# Designing a helical minibinder against a HepT-like domain-containing protein

The chemical problem at this site is to cover a helical surface where oily and aromatic side chains lie among charged ones. A binder has to fit against the former without burying the latter unpaired.

The target is a HepT-like domain-containing protein, possibly a single domain of it: MAYRLHNLYCAYEDLFKIVAKFFENRIEDPARFHIELLRRMMISIEGVRPSLVSEESYVYLNELRGFRHVFRHAYTFELDTGKVIVLAEKSLKLREIFRRDLENFKKKLKEMYGKKES

The starting binder has 76 residues: NIEDLIEEMAEVLVKAAKKIAKKRAKKAKVSSKKLKKLYKKILKTLMKQVIAIAKKFKKIFKLFDSISASSLLNNQ

Predicted starting complex, target first:
């Protein structure tokens, strides 16, 4: 389970990296690169992209990010089985919350770029 | 499913990339054909990466769903 939770956050991070690479190559504000990737996904960039990560998703994503950090840099035998199970359950809730975030992100992108041509 | 939404998002990104390329060509006063060719190459790479990410999510959550079924058995 712990390795699967690690891989899960890696998958979310890979998605966030693609979104960042696709939209944030327009570097007019270098101060935004001081904001870490997960938090950058919460920010709407006017005229470029909507926010991807809601506050609700952030709560769970940040817990999952913290677990990945512990998993990579600590003794794995110190992992609390009960906390791993609770985090796995939270990850299923995150899936449903983030699915809604993706729906909203897709809808807003269509409004920004998907309009009919005259 | 989240993996399906990721793939649907990729389709929207393709359309957005075409419009962005058109806008940049007009602004830079260069051939939109040349910029579309550049964005086509970038889009191929992004689509491969998005598909790989969607497959990764599907695989991981298939395992989680399997464990969730085992957890229901523990209520006995």
């Amino acid at each position: 389970m712990a390795y699967r939770l690690h891989n899960l956050y890696c998958a979310y991070e890979d998605l966030f990296k693609i979104v960042a690479k696709f939209f944030e190559n327009r570097i007019e504000d270098p101060a935004r690169f001081h904001i870490e990737l997960l938090r950058r996904m919460m920010i709407s960039i006017e005229g470029v992209r909507p926010s991807l990560v809601s506050e609700e998703s952030y709560v769970y994503l940040n817990e999952l990010r913290g677990f990945r950090h512990v998993f990579r840099h600590a003794y794995t035998f110190e992992l609390d089985t009960g906390k791993v199970i609770v985090l796995a359950e939270k990850s299923l809730k995150l899936r449903e919350i983030f699915r809604r975030d993706l729906e909203n992100f897709k809808k807003k992108l269509k409004e920004m770029y998907g309009k009919k041509e005259s | 499913n989240i993996e399906d939404l990721i793939e649907e998002m990729a389709e929207v990104l393709v359309k957005a990339a075409k419009k962005i390329a058109k806008k940049r060509a007009k602004k830079a006063k260069v051939s939109s054909k040349k910029l579309k060719k550049l964005y086509k190459k970038i889009l191929k790479t992004l689509m491969k990466q998005v598909i790989a990410i969607a497959k990764k999510f599907k695989k991981i959550f298939k395992l989680f769903d399997s464990i969730s079924a085992s957890s229901l058995l523990n209520n006995q």

All structures and binding changes here are computational predictions, with nothing measured. Each trial makes swaps in the current lead, the best design so far, and is compared with it. Swaps always refer to the binder, whose two helices both meet the target.

## 1. I20K+L63E

With I20K+L63E, predicted binding is about the same. Binder I20, on the first helix, rests against target Y113, while lysine only grazes nearby residues. On the second helix, position 63 trades nonpolar contact with target R4 for a salt bridge. A loss and a gain may cancel; the starting design stays.

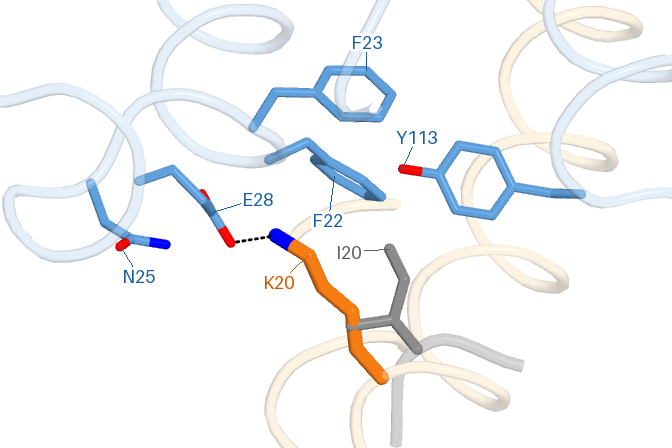
I20K near target F22, F23 and Y113, with the old side chain gray, the new one orange and target residues blue. Only one of the repeated predictions is pictured each time, with dashes for its possible hydrogen bonds; the discussion ignores those that don't recur across predictions.

## 2. I20R+I53A

I20R+I53A leaves the ranking essentially unchanged. Arginine keeps the contact with target Y113, plausibly through its long carbon stem. Alanine gives up most of I53's contact with target D14, L15 and I18, but binder F57 now reaches L15, which may compensate. Neither swap is kept.

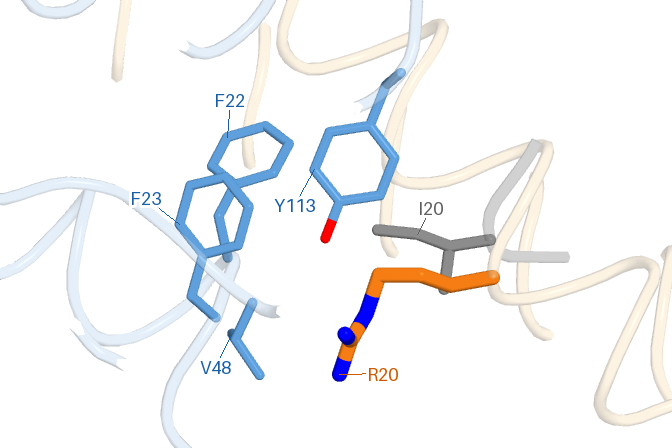
I20R with target F22, F23 and Y113.

## 3. L73F

L73F makes no appreciable difference to predicted binding and is dropped. Neither side chain touches the target consistently from this spot near the binder's C-terminus.

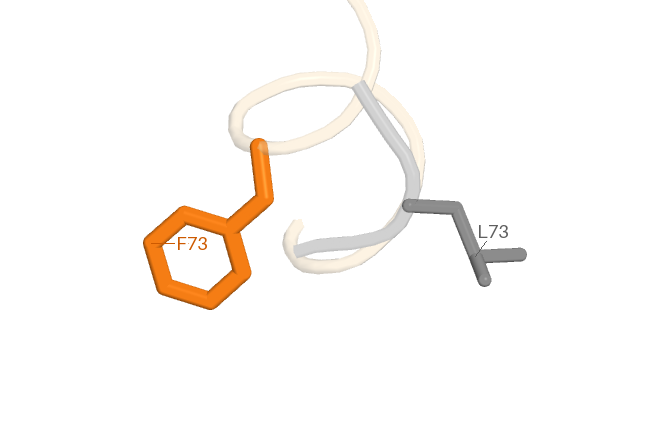
L73F, with the old binder laid onto the new pose and no target residue close enough to draw.

## 4. S68G

The S68G design ranks level with the current lead, which stays. Position 68, late in the second helix, has no lasting target contact as serine or glycine.

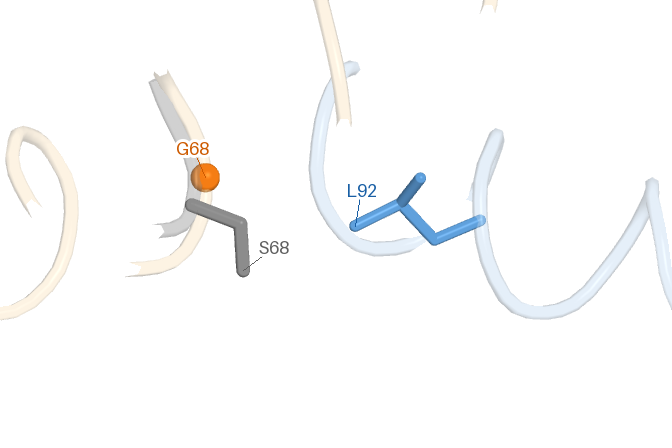
S68G with target L92.

## 5. E8R

Predicted binding holds steady with E8R. Binder E8, on the first helix, forms a salt bridge with target K106, and arginine replaces it with neighboring positive charges. The pairing may matter little, or new contacts from binder M9 and A16 may offset its loss. E8 stays.

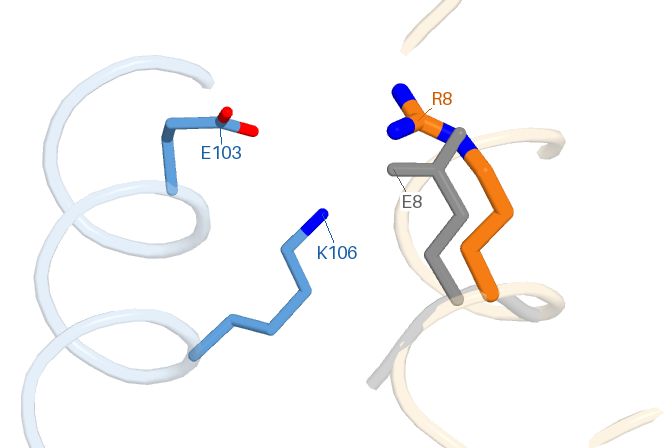
E8R with target E103 and K106.

## 6. K19M

K19M has no clear effect on the ranking. Methionine lies against target Y113 as lysine does, but cannot make lysine's hydrogen bond to that residue's backbone. The bond appears dispensable, and the swap is not kept.

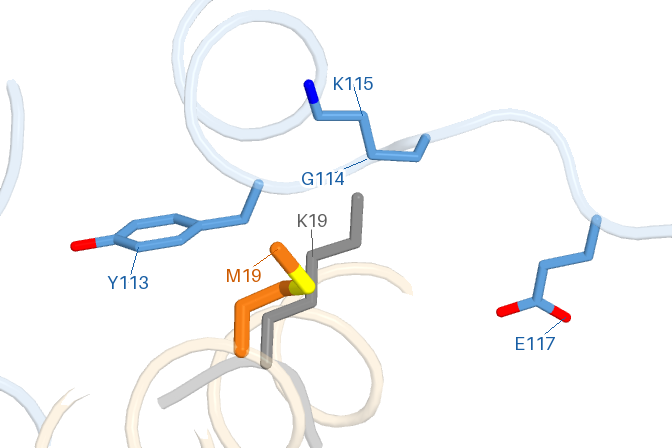
K19M with target Y113, G114 and K115.

## 7. R24M

R24M ranks about the same as the current lead, still the starting design. Binder R24, on the first helix, has no persistent target contact here, and methionine merely brushes target R26.

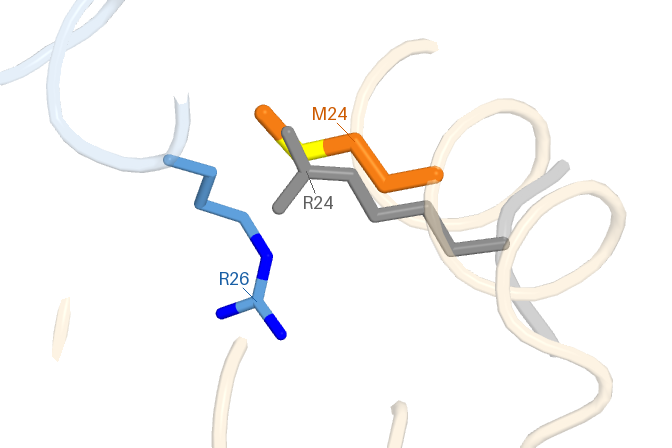
R24M with target R26.

## 8. M9V+F61Y

M9V+F61Y is predicted to strengthen binding greatly and becomes the current lead. On the first helix, valine keeps methionine's contact with target F105 and adds K106. On the second, tyrosine retains phenylalanine's contacts with target L8 and R95 and extends to S91 and L92. It also hydrogen-bonds to target Y12 and the backbone of S91.

A compact valine may seat its helix better, and tyrosine's hydroxyl finds polar partners beside an oily patch. Because the swaps arrive together, neither can be given the credit.

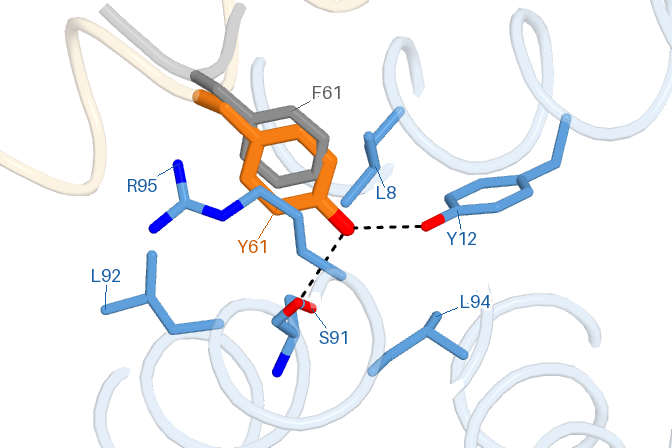
F61Y with target L8, Y12, S91, L92 and R95.

## 9. L13M

Adding L13M leaves predicted binding where it is. Binder L13 sits against target F22 and F23, and flexible methionine also reaches V19 and F105. Meanwhile, binder I20, K23 and R24 lose contacts, possibly offsetting the extra reach. Leucine stays.

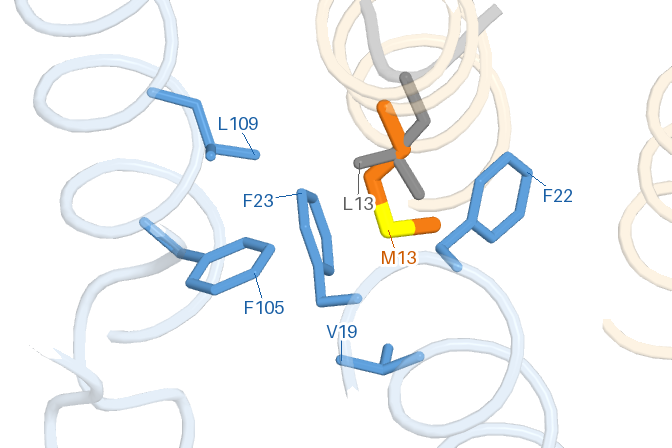
L13M with target V19, F22, F23 and F105.

## 10. L46W+I60Y

The L46W+I60Y design ranks lower and is set aside. Both positions are on the second helix. Tryptophan keeps leucine's contact with target F22, also meets I18 and hydrogen-bonds to its backbone. Tyrosine adds target A11 to isoleucine's N7 and L8. These gains do not explain the decline, though the larger rings may be awkward to accommodate.

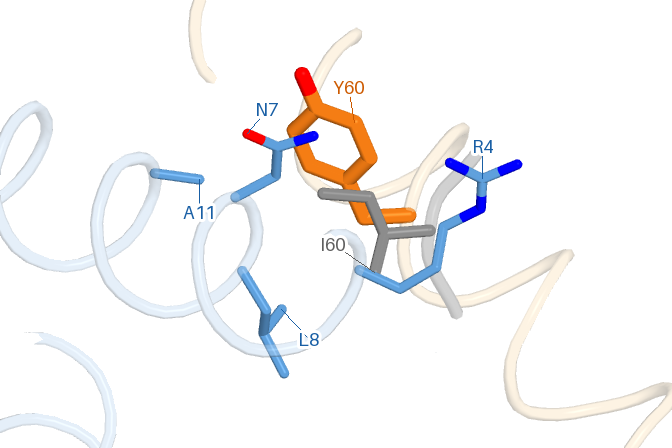
I60Y with target N7, L8 and A11.

## 11. Y39H

Y39H is predicted to destabilize the complex, so tyrosine stays. In the current lead, binder Y39 on the second helix leans on target F22 and hydrogen-bonds to its backbone. Histidine makes no lasting contact, probably because it is too short to do the same job.

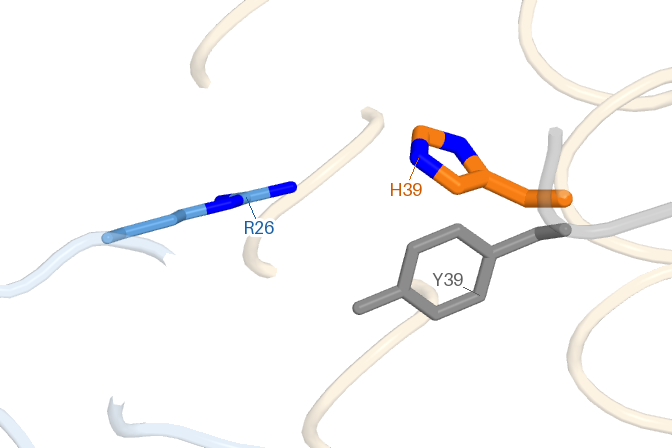
Y39H near target R26, with the old binder laid onto the new pose.

## 12. A17V+V50Y

Predicted binding is much weaker with A17V+V50Y, and neither swap is kept. Position 17 touches target F22 as either alanine or valine. V50 only skims target I18, whereas tyrosine presses against L15 and I18. Binder I20 loses target F22 and F23, and binder K19 no longer lies against target Y113. Added bulk at either position may push the first helix out of place.

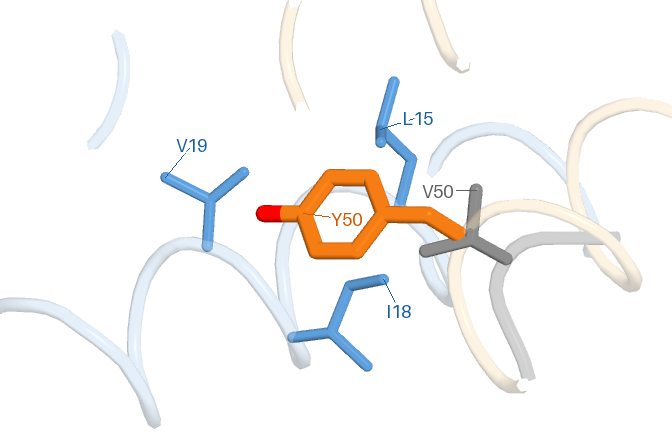
V50Y with target L15, I18 and V19.

## 13. L5W+A28S

L5W+A28S ranks far lower and is dropped. Binder L5, early in the first helix, lies against target R99, L102 and E103. Tryptophan keeps these and adds K106, but neighboring binder I6 loses target L15. Serine loses alanine's contact with target E28. The large ring may disturb the fit, although A28S could also contribute.

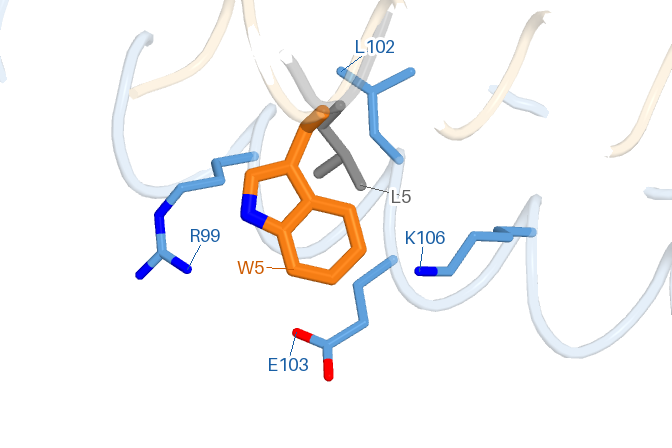
L5W with target R99, L102, E103 and K106.

## 14. V12Q+D65W

V12Q+D65W is predicted to weaken binding, leaving the current lead in place. Binder V12 nestles against target K106, L109 and K110, and polar glutamine keeps only L109 and K110. Tryptophan removes binder D65's salt bridge with target R95 and finds no stable contact in return. Either loss could be responsible.

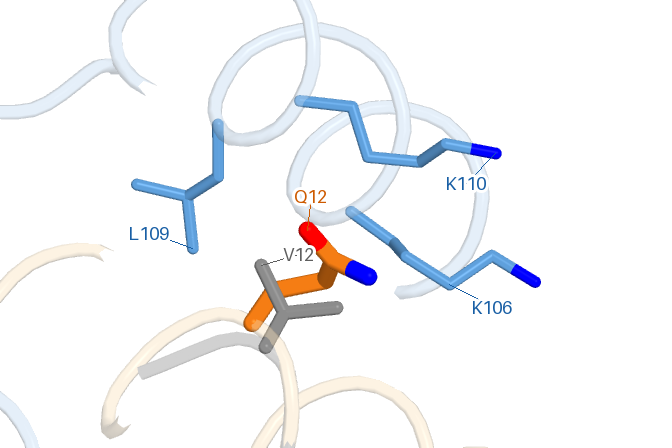
V12Q with target K106, L109 and K110.

## 15. L5Q+D65N

For L5Q+D65N, predicted binding is far weaker, and the pair is discarded. Glutamine still touches target L102 and E103 and hydrogen-bonds to K106, but loses R99. Neutral asparagine cannot keep the salt bridge with target R95.

Both replacements of L5 accompany large declines, suggesting that a medium-sized nonpolar side chain suits the spot. Both replacements of D65 also accompany declines, but neither position is tested alone.

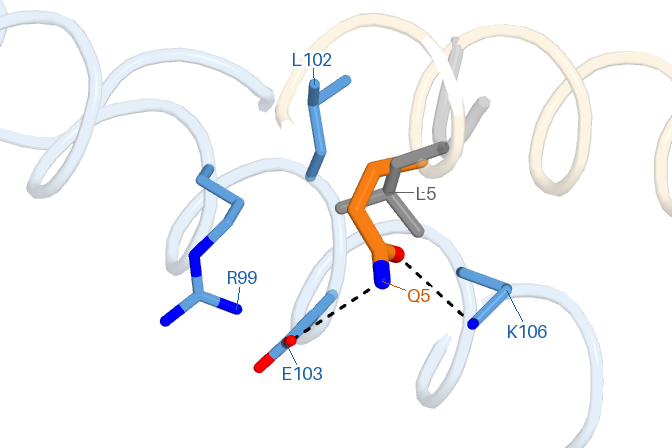
L5Q with target R99, L102, E103 and K106.

## 16. Y61T

Y61T is predicted to stabilize the complex and becomes the current lead. Threonine gives up tyrosine's hydrogen bonds and its contacts with target L8, S91, L92 and R95, and only grazes F98.

The binder also shifts on the target. Binder F64 now meets target Y12, S91 and R95, covering much of tyrosine's former patch, while binder F57 and I60 reach target F98. Binder V9 gains target L102, and binder L13 gains target L109. A smaller residue at 61 may let the helices settle into a better overall fit.

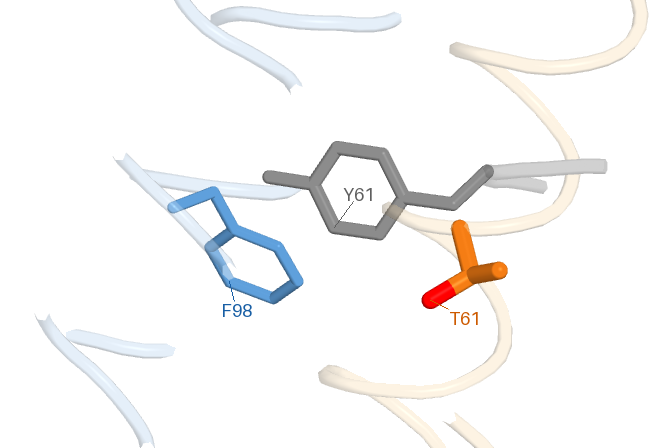
Y61T near target F98, with the old binder laid onto the new pose.

## 17. S66E

S66E ranks on a par with the current lead and is not kept. Binder S66 hydrogen-bonds to target R4, whereas glutamate hardly reaches it despite the complementary charge. This polar contact seems to contribute little.

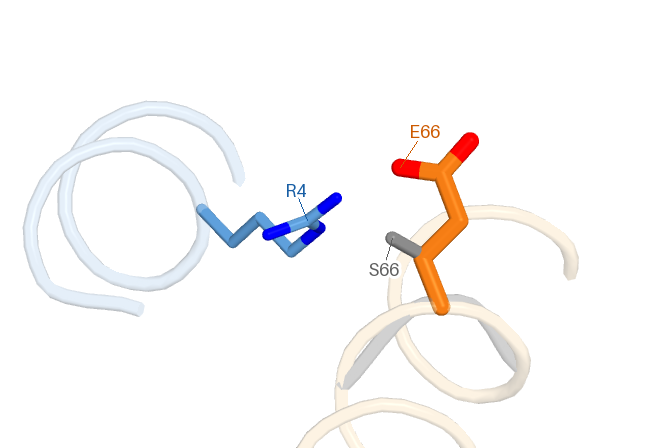
S66E with target R4.

## What the predictions favor

The best design comes from trial 16 and differs from the start by M9V+F61T. It ranks far higher than the start, and its interface is predicted with confidence.

Its sequence is: NIEDLIEEVAEVLVKAAKKIAKKRAKKAKVSSKKLKKLYKKILKTLMKQVIAIAKKFKKITKLFDSISASSLLNNQ

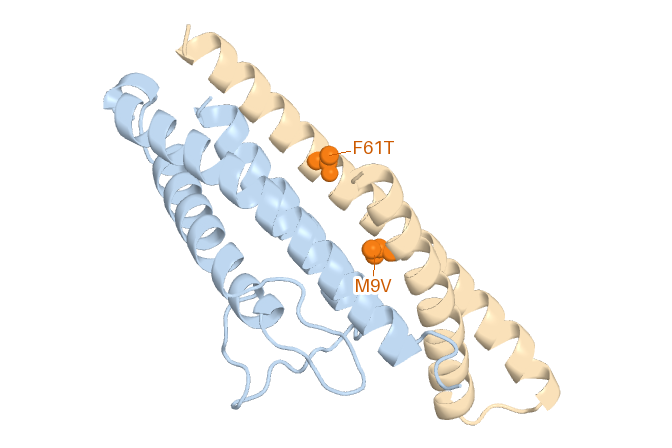
The final complex, with the target pale blue, the binder pale orange and side chains that differ from the start as orange spheres.

The predictions favor a broad nonpolar face built from both helices. On the first, binder L5, V9 and V12 place modest aliphatic side chains along target L102, F105, L109 and the stems of K106 and K110. Binder L13, A16, A17 and I20 gather around target F22, F23 and Y113.

On the second helix, binder L46, V50 and I53 also meet target F22. Binder F57, I60 and F64 cover the patch formed by target L8, Y12, L15 and F98, with a small threonine preferred to tyrosine at 61. These roles come largely from the modelled contacts, since few are tested individually.

An acidic residue at binder position 65, facing target R95, looks worth keeping. So does binder Y39, though its support comes from before the pose shift. Polar contacts at binder positions 8, 19 and 66 appear more forgiving.

The predictions argue against extra bulk at binder positions 5, 17, 46, 50 and 60, and against polar replacements at 5 and 12, although all of that evidence comes from paired swaps. They favor side chains sized to let both helices sit well, even when a larger one would touch more of the target.